Designing a minibinder against a sigma factor region 4 domain protein

The target is a protein from Sordariomycetes fungi that contains an RNA polymerase sigma factor 70 region 4 type 2 domain. Its binding site combines a largely hydrophobic helical surface with an adjoining loop.

Target sequence, possibly one domain of the full protein: MPHYDIATRAQALTLKLILQLSNAEIEELTGLSSRTVNSIATKALERGFDPNARPVLILDKHVCDAPRTGRPSKRKVNQDADAAQP

Starting minibinder, 66 residues: MSEEIRRFLRNFVKVLELKGFPEEAEEVYKLAEEKLKDMENPLEAVNEGTEILLDFLERARRRRKQ

The predicted pose of the binder on its target:
Amino acid sequence: MPHYDIATRAQALTLKLILQLSNAEIEELTGLSSRTVNSIATKALERGFDPNARPVLILDKHVCDAPRTGRPSKRKVNQDADAAQP
Amino acid sequence: MSEEIRRFLRNFVKVLELKGFPEEAEEVYKLAEEKLKDMENPLEAVNEGTEILLDFLERARRRRKQ
Repeated sequence: MPHYDIATRAQALTLKLILQLSNAEIEELTGLSSRTVNSIATKALERGFDPNARPVLILDKHVCDAPRTGRPSKRKVNQDADAAQP
Repeated sequence: MSEEIRRFLRNFVKVLELKGFPEEAEEVYKLAEEKLKDMENPLEAVNEGTEILLDFLERARRRRKQ
């Protein structure tokens, strides 16, 4: 069961595929297990993530396990959780 | 700045130390913090922050003429 902490998952992806840190180093920094980190990296690549692209572009689809995002994209969300309703 | 973005930024110093740039780590961190402190979208923050880090690493590698 993944975290909905999108920044942490996205950082793990960059650490794994771009910066090429070890899984031990990534777990130390992010708290994500090696299994989770490997899963994030594999799924992102399957979904079109390009670790060599500049500028860096991680999309919701690269790091979310479900079709829903961690927050709605239709409008700005500050402190209110809002159910996505496209 | 959200807690998850703050957590992301905290890791910059350790990453730069691991990559061999402990003296420059604070400068890169301060640059990223300033750019991200008003940012709300966590993916935008990670994309922007990582770009700052990679740009530094490319420049630092050129300065070492490796």

None of these binders has been made or assayed, so every structure and outcome is a prediction. The binder's first helix runs past target D5, Q11, L19 and L29, while its third follows the target loop from R54 to L59. Each variant is built on and compared with the current lead, initially the starting design.

Q: What happens with K to I at position 14 and N to F at position 41?

A: Computed binding goes down. In the first helix, isoleucine rests against target L29 just as lysine does, but binder L18 loses target E25. Loop position 41 makes no lasting contact either way.

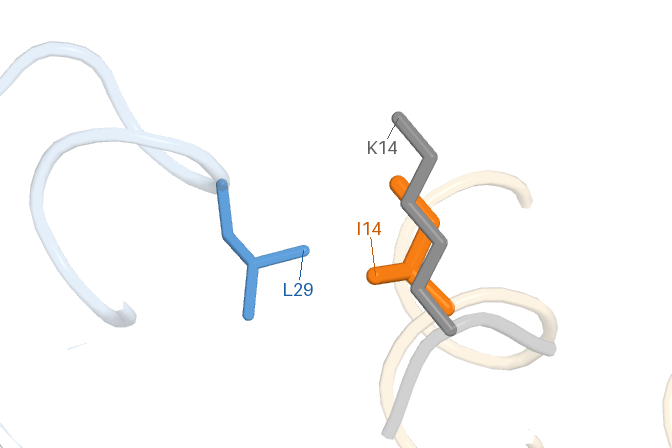
K to I at position 14 beside target L29, with the old side chain gray, the new one orange and target residues blue. Each close-up shows one of several predicted models, with close polar atoms joined by dashes; only those that persist from model to model count as bonds in the text.

Q: How about N to T at position 11 with E to V at position 51?

A: Predicted binding is weaker. Threonine still touches target Q11 and L29 but lacks asparagine's hydrogen bonds to them. In the third helix, valine gives up glutamate's hydrogen bond to the target V56 backbone. Both positions seem to need polar groups with enough reach.

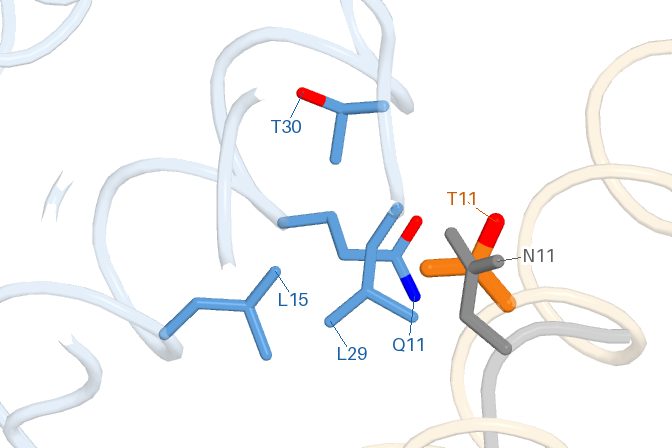
N to T at position 11, with target Q11, L15, L29 and T30.

Q: What follows from V to M at position 15 and L to K at position 53?

A: The modelled interaction gets weaker. Methionine reaches target L21 and L29, which valine only grazes, and lysine keeps target L19 while hydrogen bonding to target Q11. However, binder E4 loses its hydrogen bonds to the target backbone. That loss, or a charge beside a leucine, may outweigh the gains.

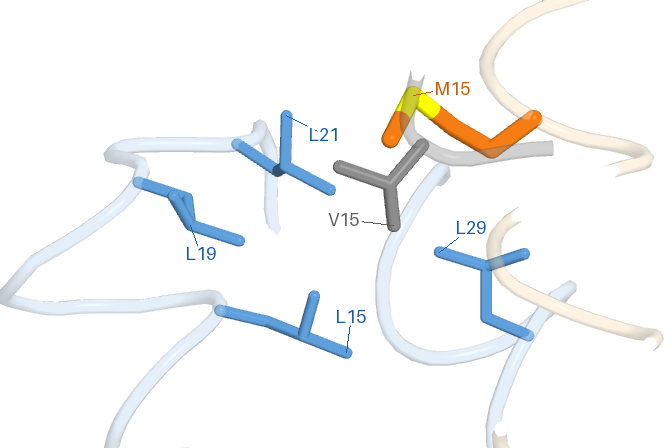
V to M at position 15, with target L15, L19, L21 and L29.

Q: And V to W at position 15, with E to Y at position 58?

A: This is expected to be a weaker binder. Tryptophan covers target L19, L21 and L29, but binder L18 and K19 lose their contacts, perhaps crowded by the ring. Tyrosine also forfeits glutamate's salt bridge to target R54.

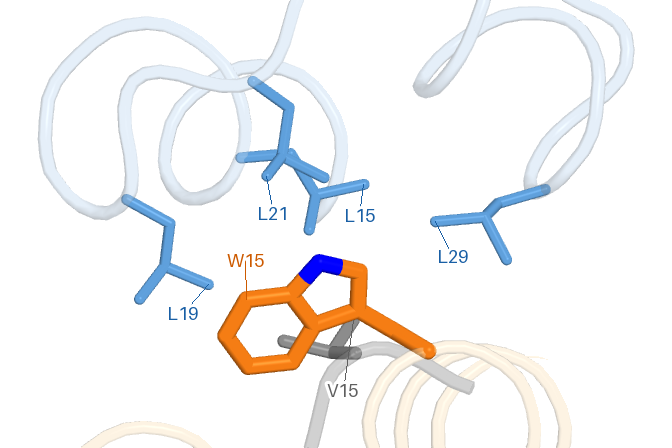
V to W at position 15, with target L15, L19, L21 and L29.

Q: What do E to D at position 40 and L to Y at position 43 do?

A: Computed binding goes down. Loop position 40 stays out of the interface. Tyrosine retains leucine's contacts with target I6, L59, D60 and V63 and adds a hydrogen bond to that aspartate, yet some first-helix contacts slip. Its bulk may shift how the binder sits.

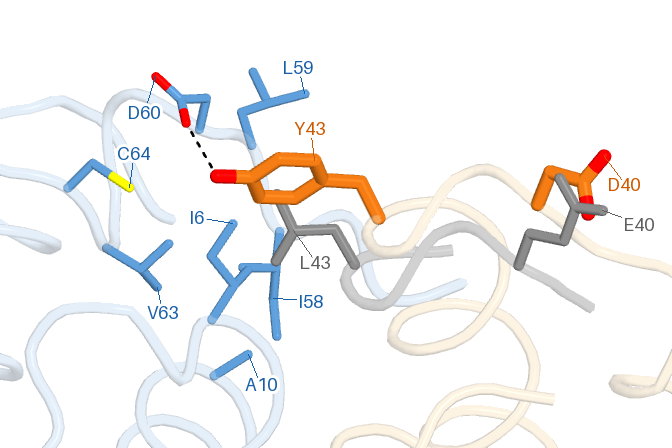
L to Y at position 43 and E to D at position 40, with target residues including I6, L59, D60 and V63.

Q: What about R to S at position 7 and E to D at position 51?

A: Predicted binding is weaker. Serine cannot replace arginine's salt bridge to target D5. Aspartate keeps the charge and the contact with target P55 but loses the hydrogen bond to the target V56 backbone, plausibly because it is one carbon shorter.

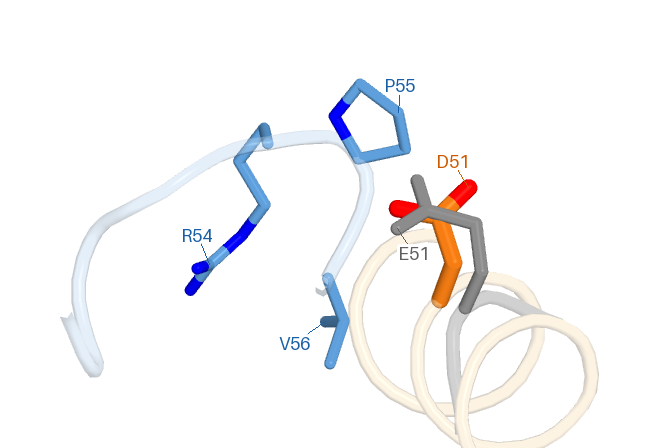
E to D at position 51, with target R54, P55 and V56.

Q: Where do L to Q at position 43 and L to E at position 54 take us?

A: The modelled interaction gets much weaker. Glutamine loses leucine's hold on target I6 and V63. Glutamate trades packing against target I18 and R54 for a salt bridge to that arginine, while binder E58 loses its own. Polar groups probably suit these hydrophobic spots poorly.

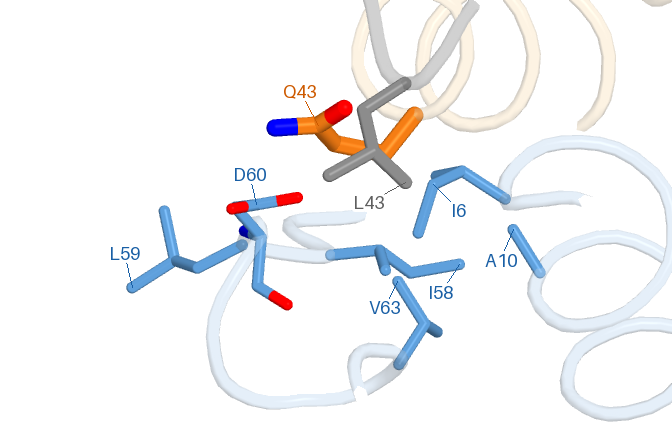
L to Q at position 43, with target I6, A10, I58, L59, D60 and V63.

Q: What comes of L to I at position 18 and E to R at position 44?

A: Computed binding goes up, and both changes pass into the current lead. Leucine touches target E25, whereas isoleucine also meets target L21, so its branching may fit this hydrophobic edge better. Position 44 has no lasting contact before or after, though its charge reversal could contribute.

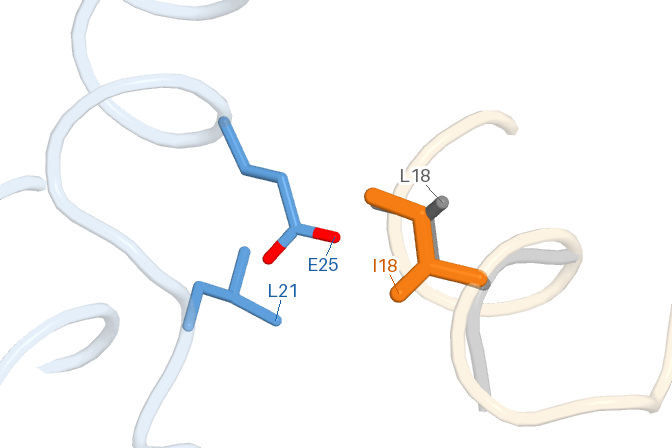
L to I at position 18, with target L21 and E25.

Q: How does E to M at position 4 fare alongside E to R at position 58?

A: Predicted binding is far weaker. Binder E4, despite the nearby negative charge of target D5, hydrogen bonds to the backbone of target I6 and A7, apparently capping the start of that helix. Methionine merely touches target A7. Arginine at 58 loses the salt bridge to target R54 and may repel it.

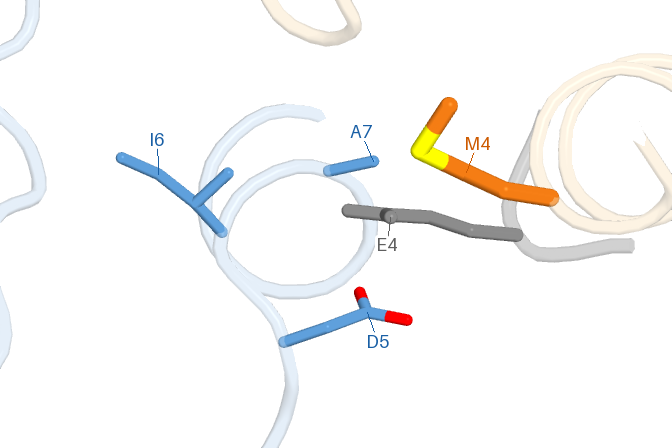
E to M at position 4, with target D5, I6 and A7.

Q: What if we take E to A at position 4 and N to S at position 47?

A: Computed binding goes down sharply. Alanine loses glutamate's hydrogen bonds to the target backbone. Serine keeps asparagine's bond to the target I58 backbone, but its packing shrinks from target V56, L57 and I58 to V56 alone. Both replacements may be too small.

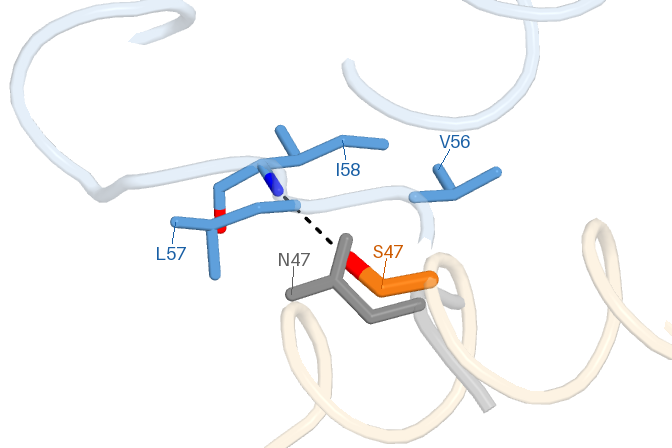
N to S at position 47, with target V56, L57 and I58.

Q: And F to A at position 8 with E to K at position 58?

A: The variant is expected to be a weaker binder. Position 8 keeps its backbone hydrogen bond to target Q11 but has no ring left to lay against it. Lysine cannot pair with target R54 as glutamate does, and binder I18 loses its contacts too.

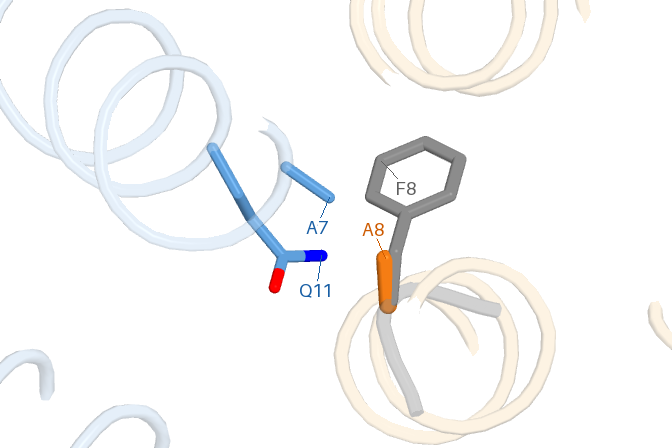
F to A at position 8, with target A7 and Q11.

Q: What happens with K to R at position 14 and K to S at position 65?

A: Predicted binding is stronger, so this variant becomes the current lead. Arginine lies against target L29 as lysine does, and position 65, at the end of the third helix, holds no stable contact in either form. The contacts do not explain the gain.

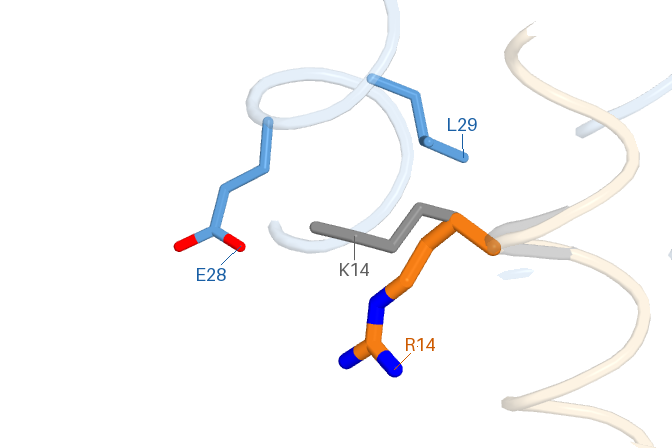
K to R at position 14, with target E28 and L29.

Q: How about F to L at position 8 and L to M at position 57?

A: The modelled interaction gets much weaker. Leucine at 8 preserves the contacts with target Q11 and adds target A7, while either residue at 57 only brushes target L19. Binder E4 loses its hydrogen bonds to the target backbone, suggesting that this end of the first helix shifts.

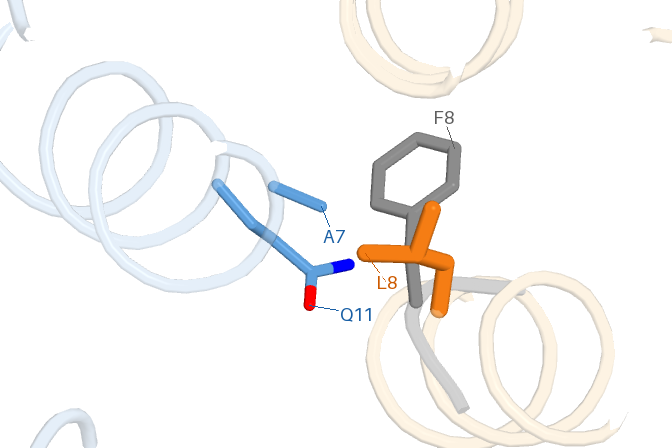
F to L at position 8, with target A7 and Q11.

Q: What if F to L at position 8 comes with P to A at position 22?

A: Computed binding goes down. Position 22, in the second helix, stays outside the interface. Leucine again touches target A7 and Q11, and binder E4 again loses its hydrogen bonds. The phenylalanine ring may help seat the helix.

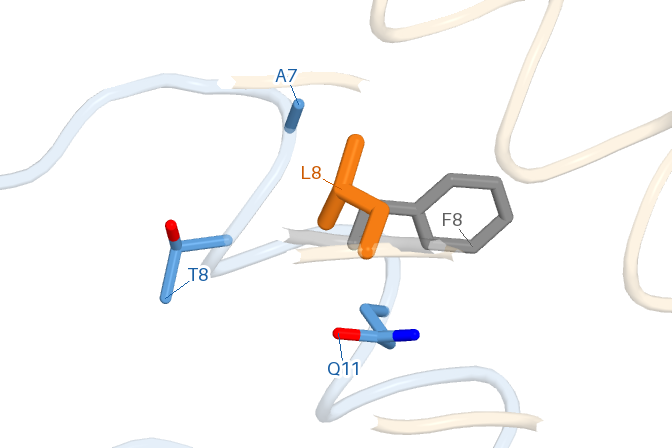
F to L at position 8, with target A7, T8 and Q11.

Q: And F to L at position 8 with N to S at position 47?

A: Predicted binding is far weaker. Leucine behaves as before, and binder E4 loses the same bonds. Serine retains only target V56, this time without the hydrogen bond to the target I58 backbone, so both binding helices lose likely anchors.

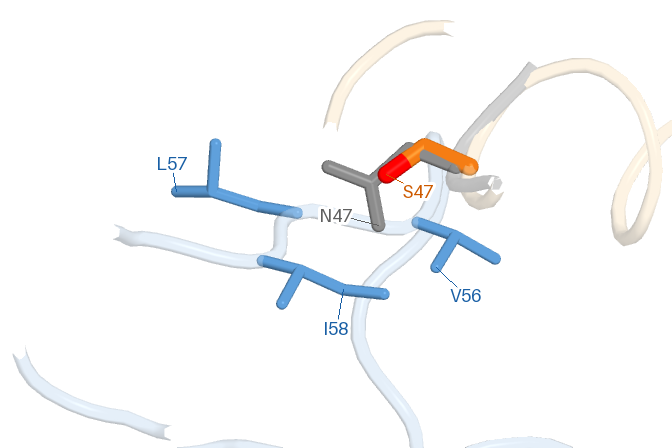
N to S at position 47, with target V56, L57 and I58 and the old binder overlaid on the new pose.

Q: What do K to N at position 19 and N to Y at position 47 bring?

A: This is expected to be a much weaker binder. The shorter asparagine loses lysine's packing and backbone hydrogen bond with target L19. Tyrosine still covers target V56, L57 and I58 but makes no hydrogen bond there, suggesting that covering the loop is not enough.

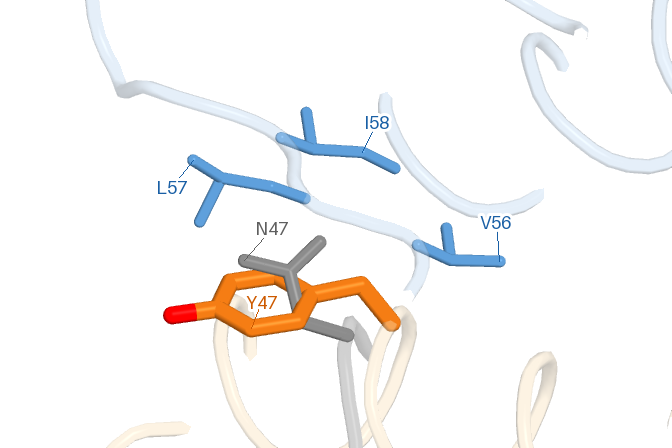
N to Y at position 47, with target V56, L57 and I58.

Q: What follows from R to L at position 14 and E to Y at position 51?

A: Computed binding goes down steeply. Leucine maintains the contact with target L29. In the current lead, binder E51 forms a salt bridge with target R54 besides bonding to the target V56 backbone. Tyrosine keeps only the contact with target P55, making it the likelier cause.

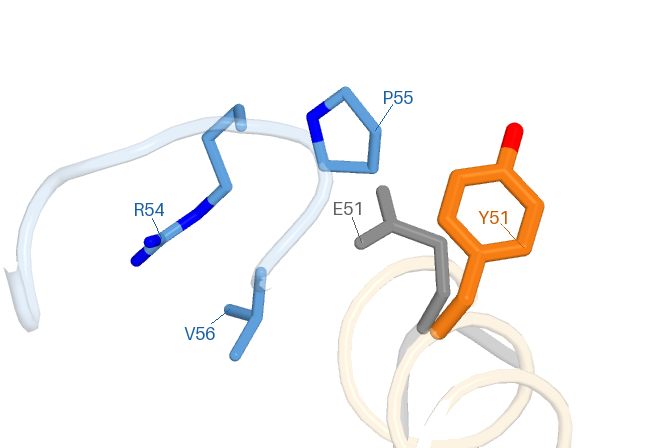
E to Y at position 51, with target R54, P55 and V56.

Q: How do E to M at position 4 and F to L at position 8 fare together?

A: The modelled interaction gets weaker. Both new side chains touch target A7, and leucine keeps target Q11, but methionine cannot supply glutamate's hydrogen bonds. The salt bridge from binder E58 to target R54 also disappears. Hydrophobic contact apparently fails to compensate.

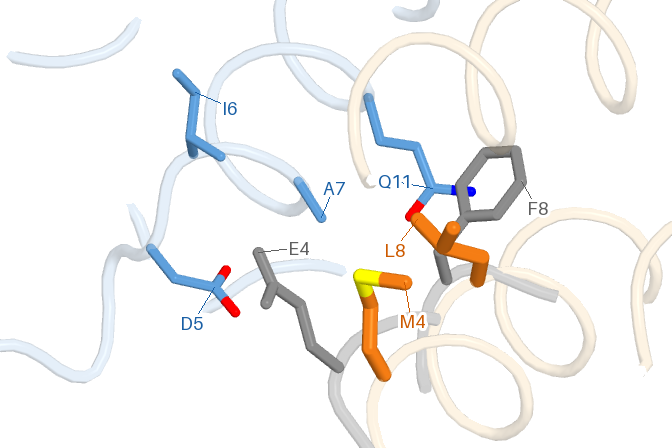
E to M at position 4 and F to L at position 8, with target D5, I6, A7 and Q11.

Q: What about I to V at position 18 and E to R at position 51?

A: Predicted binding is much weaker. The smaller valine keeps target L21 but loses target E25. Arginine still touches target P55 but gives up the bonds to target V56 and R54, whose positive charge probably repels it.

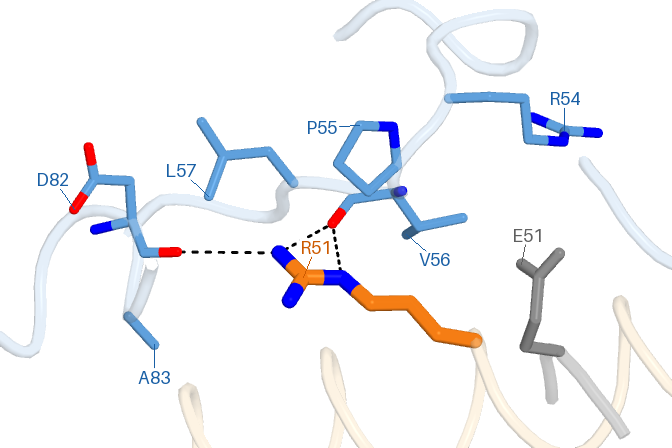
E to R at position 51, with target residues including R54, P55, V56 and L57.

The best design overall carries K to R at position 14, L to I at position 18, E to R at position 44 and K to S at position 65. Its predicted binding is far stronger than the starting design's, and its interface is modelled with confidence.

Final sequence: MSEEIRRFLRNFVRVLEIKGFPEEAEEVYKLAEEKLKDMENPLRAVNEGTEILLDFLERARRRRSQ

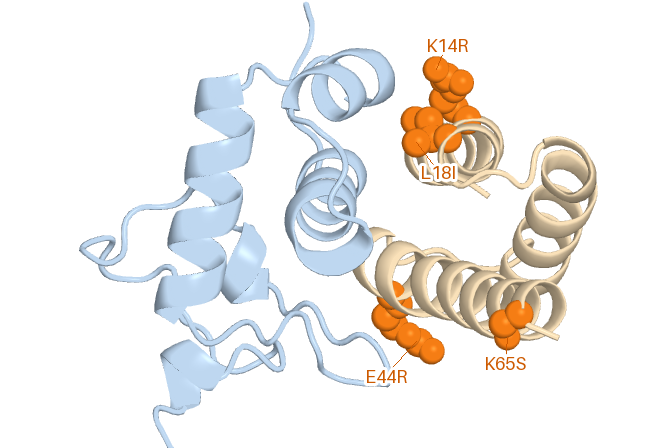
The final complex, with the target pale blue, the binder pale orange and side chains that differ from the start as orange spheres.

Because the changes come in pairs, the preference at any one position is an inference. The predictions favor polar side chains that reach the target's backbone: binder E4 for target I6 and A7, N11 for target L29, K19 for target L19, N47 for target I58 and E51 for target V56. They also favor acidic residues at binder positions 51, 55 and 58 around target R54.

Between those anchors, they favor closely fitted packing: binder F8 against target Q11, R14 against target L29, I18 against target L21, L43 against target I6 and V63, and L54 against target I18. They disfavor positive charge facing target R54, polar replacements for the interface leucines, larger side chains at binder position 15, and trading a hydrogen bond to the target's backbone for hydrophobic bulk.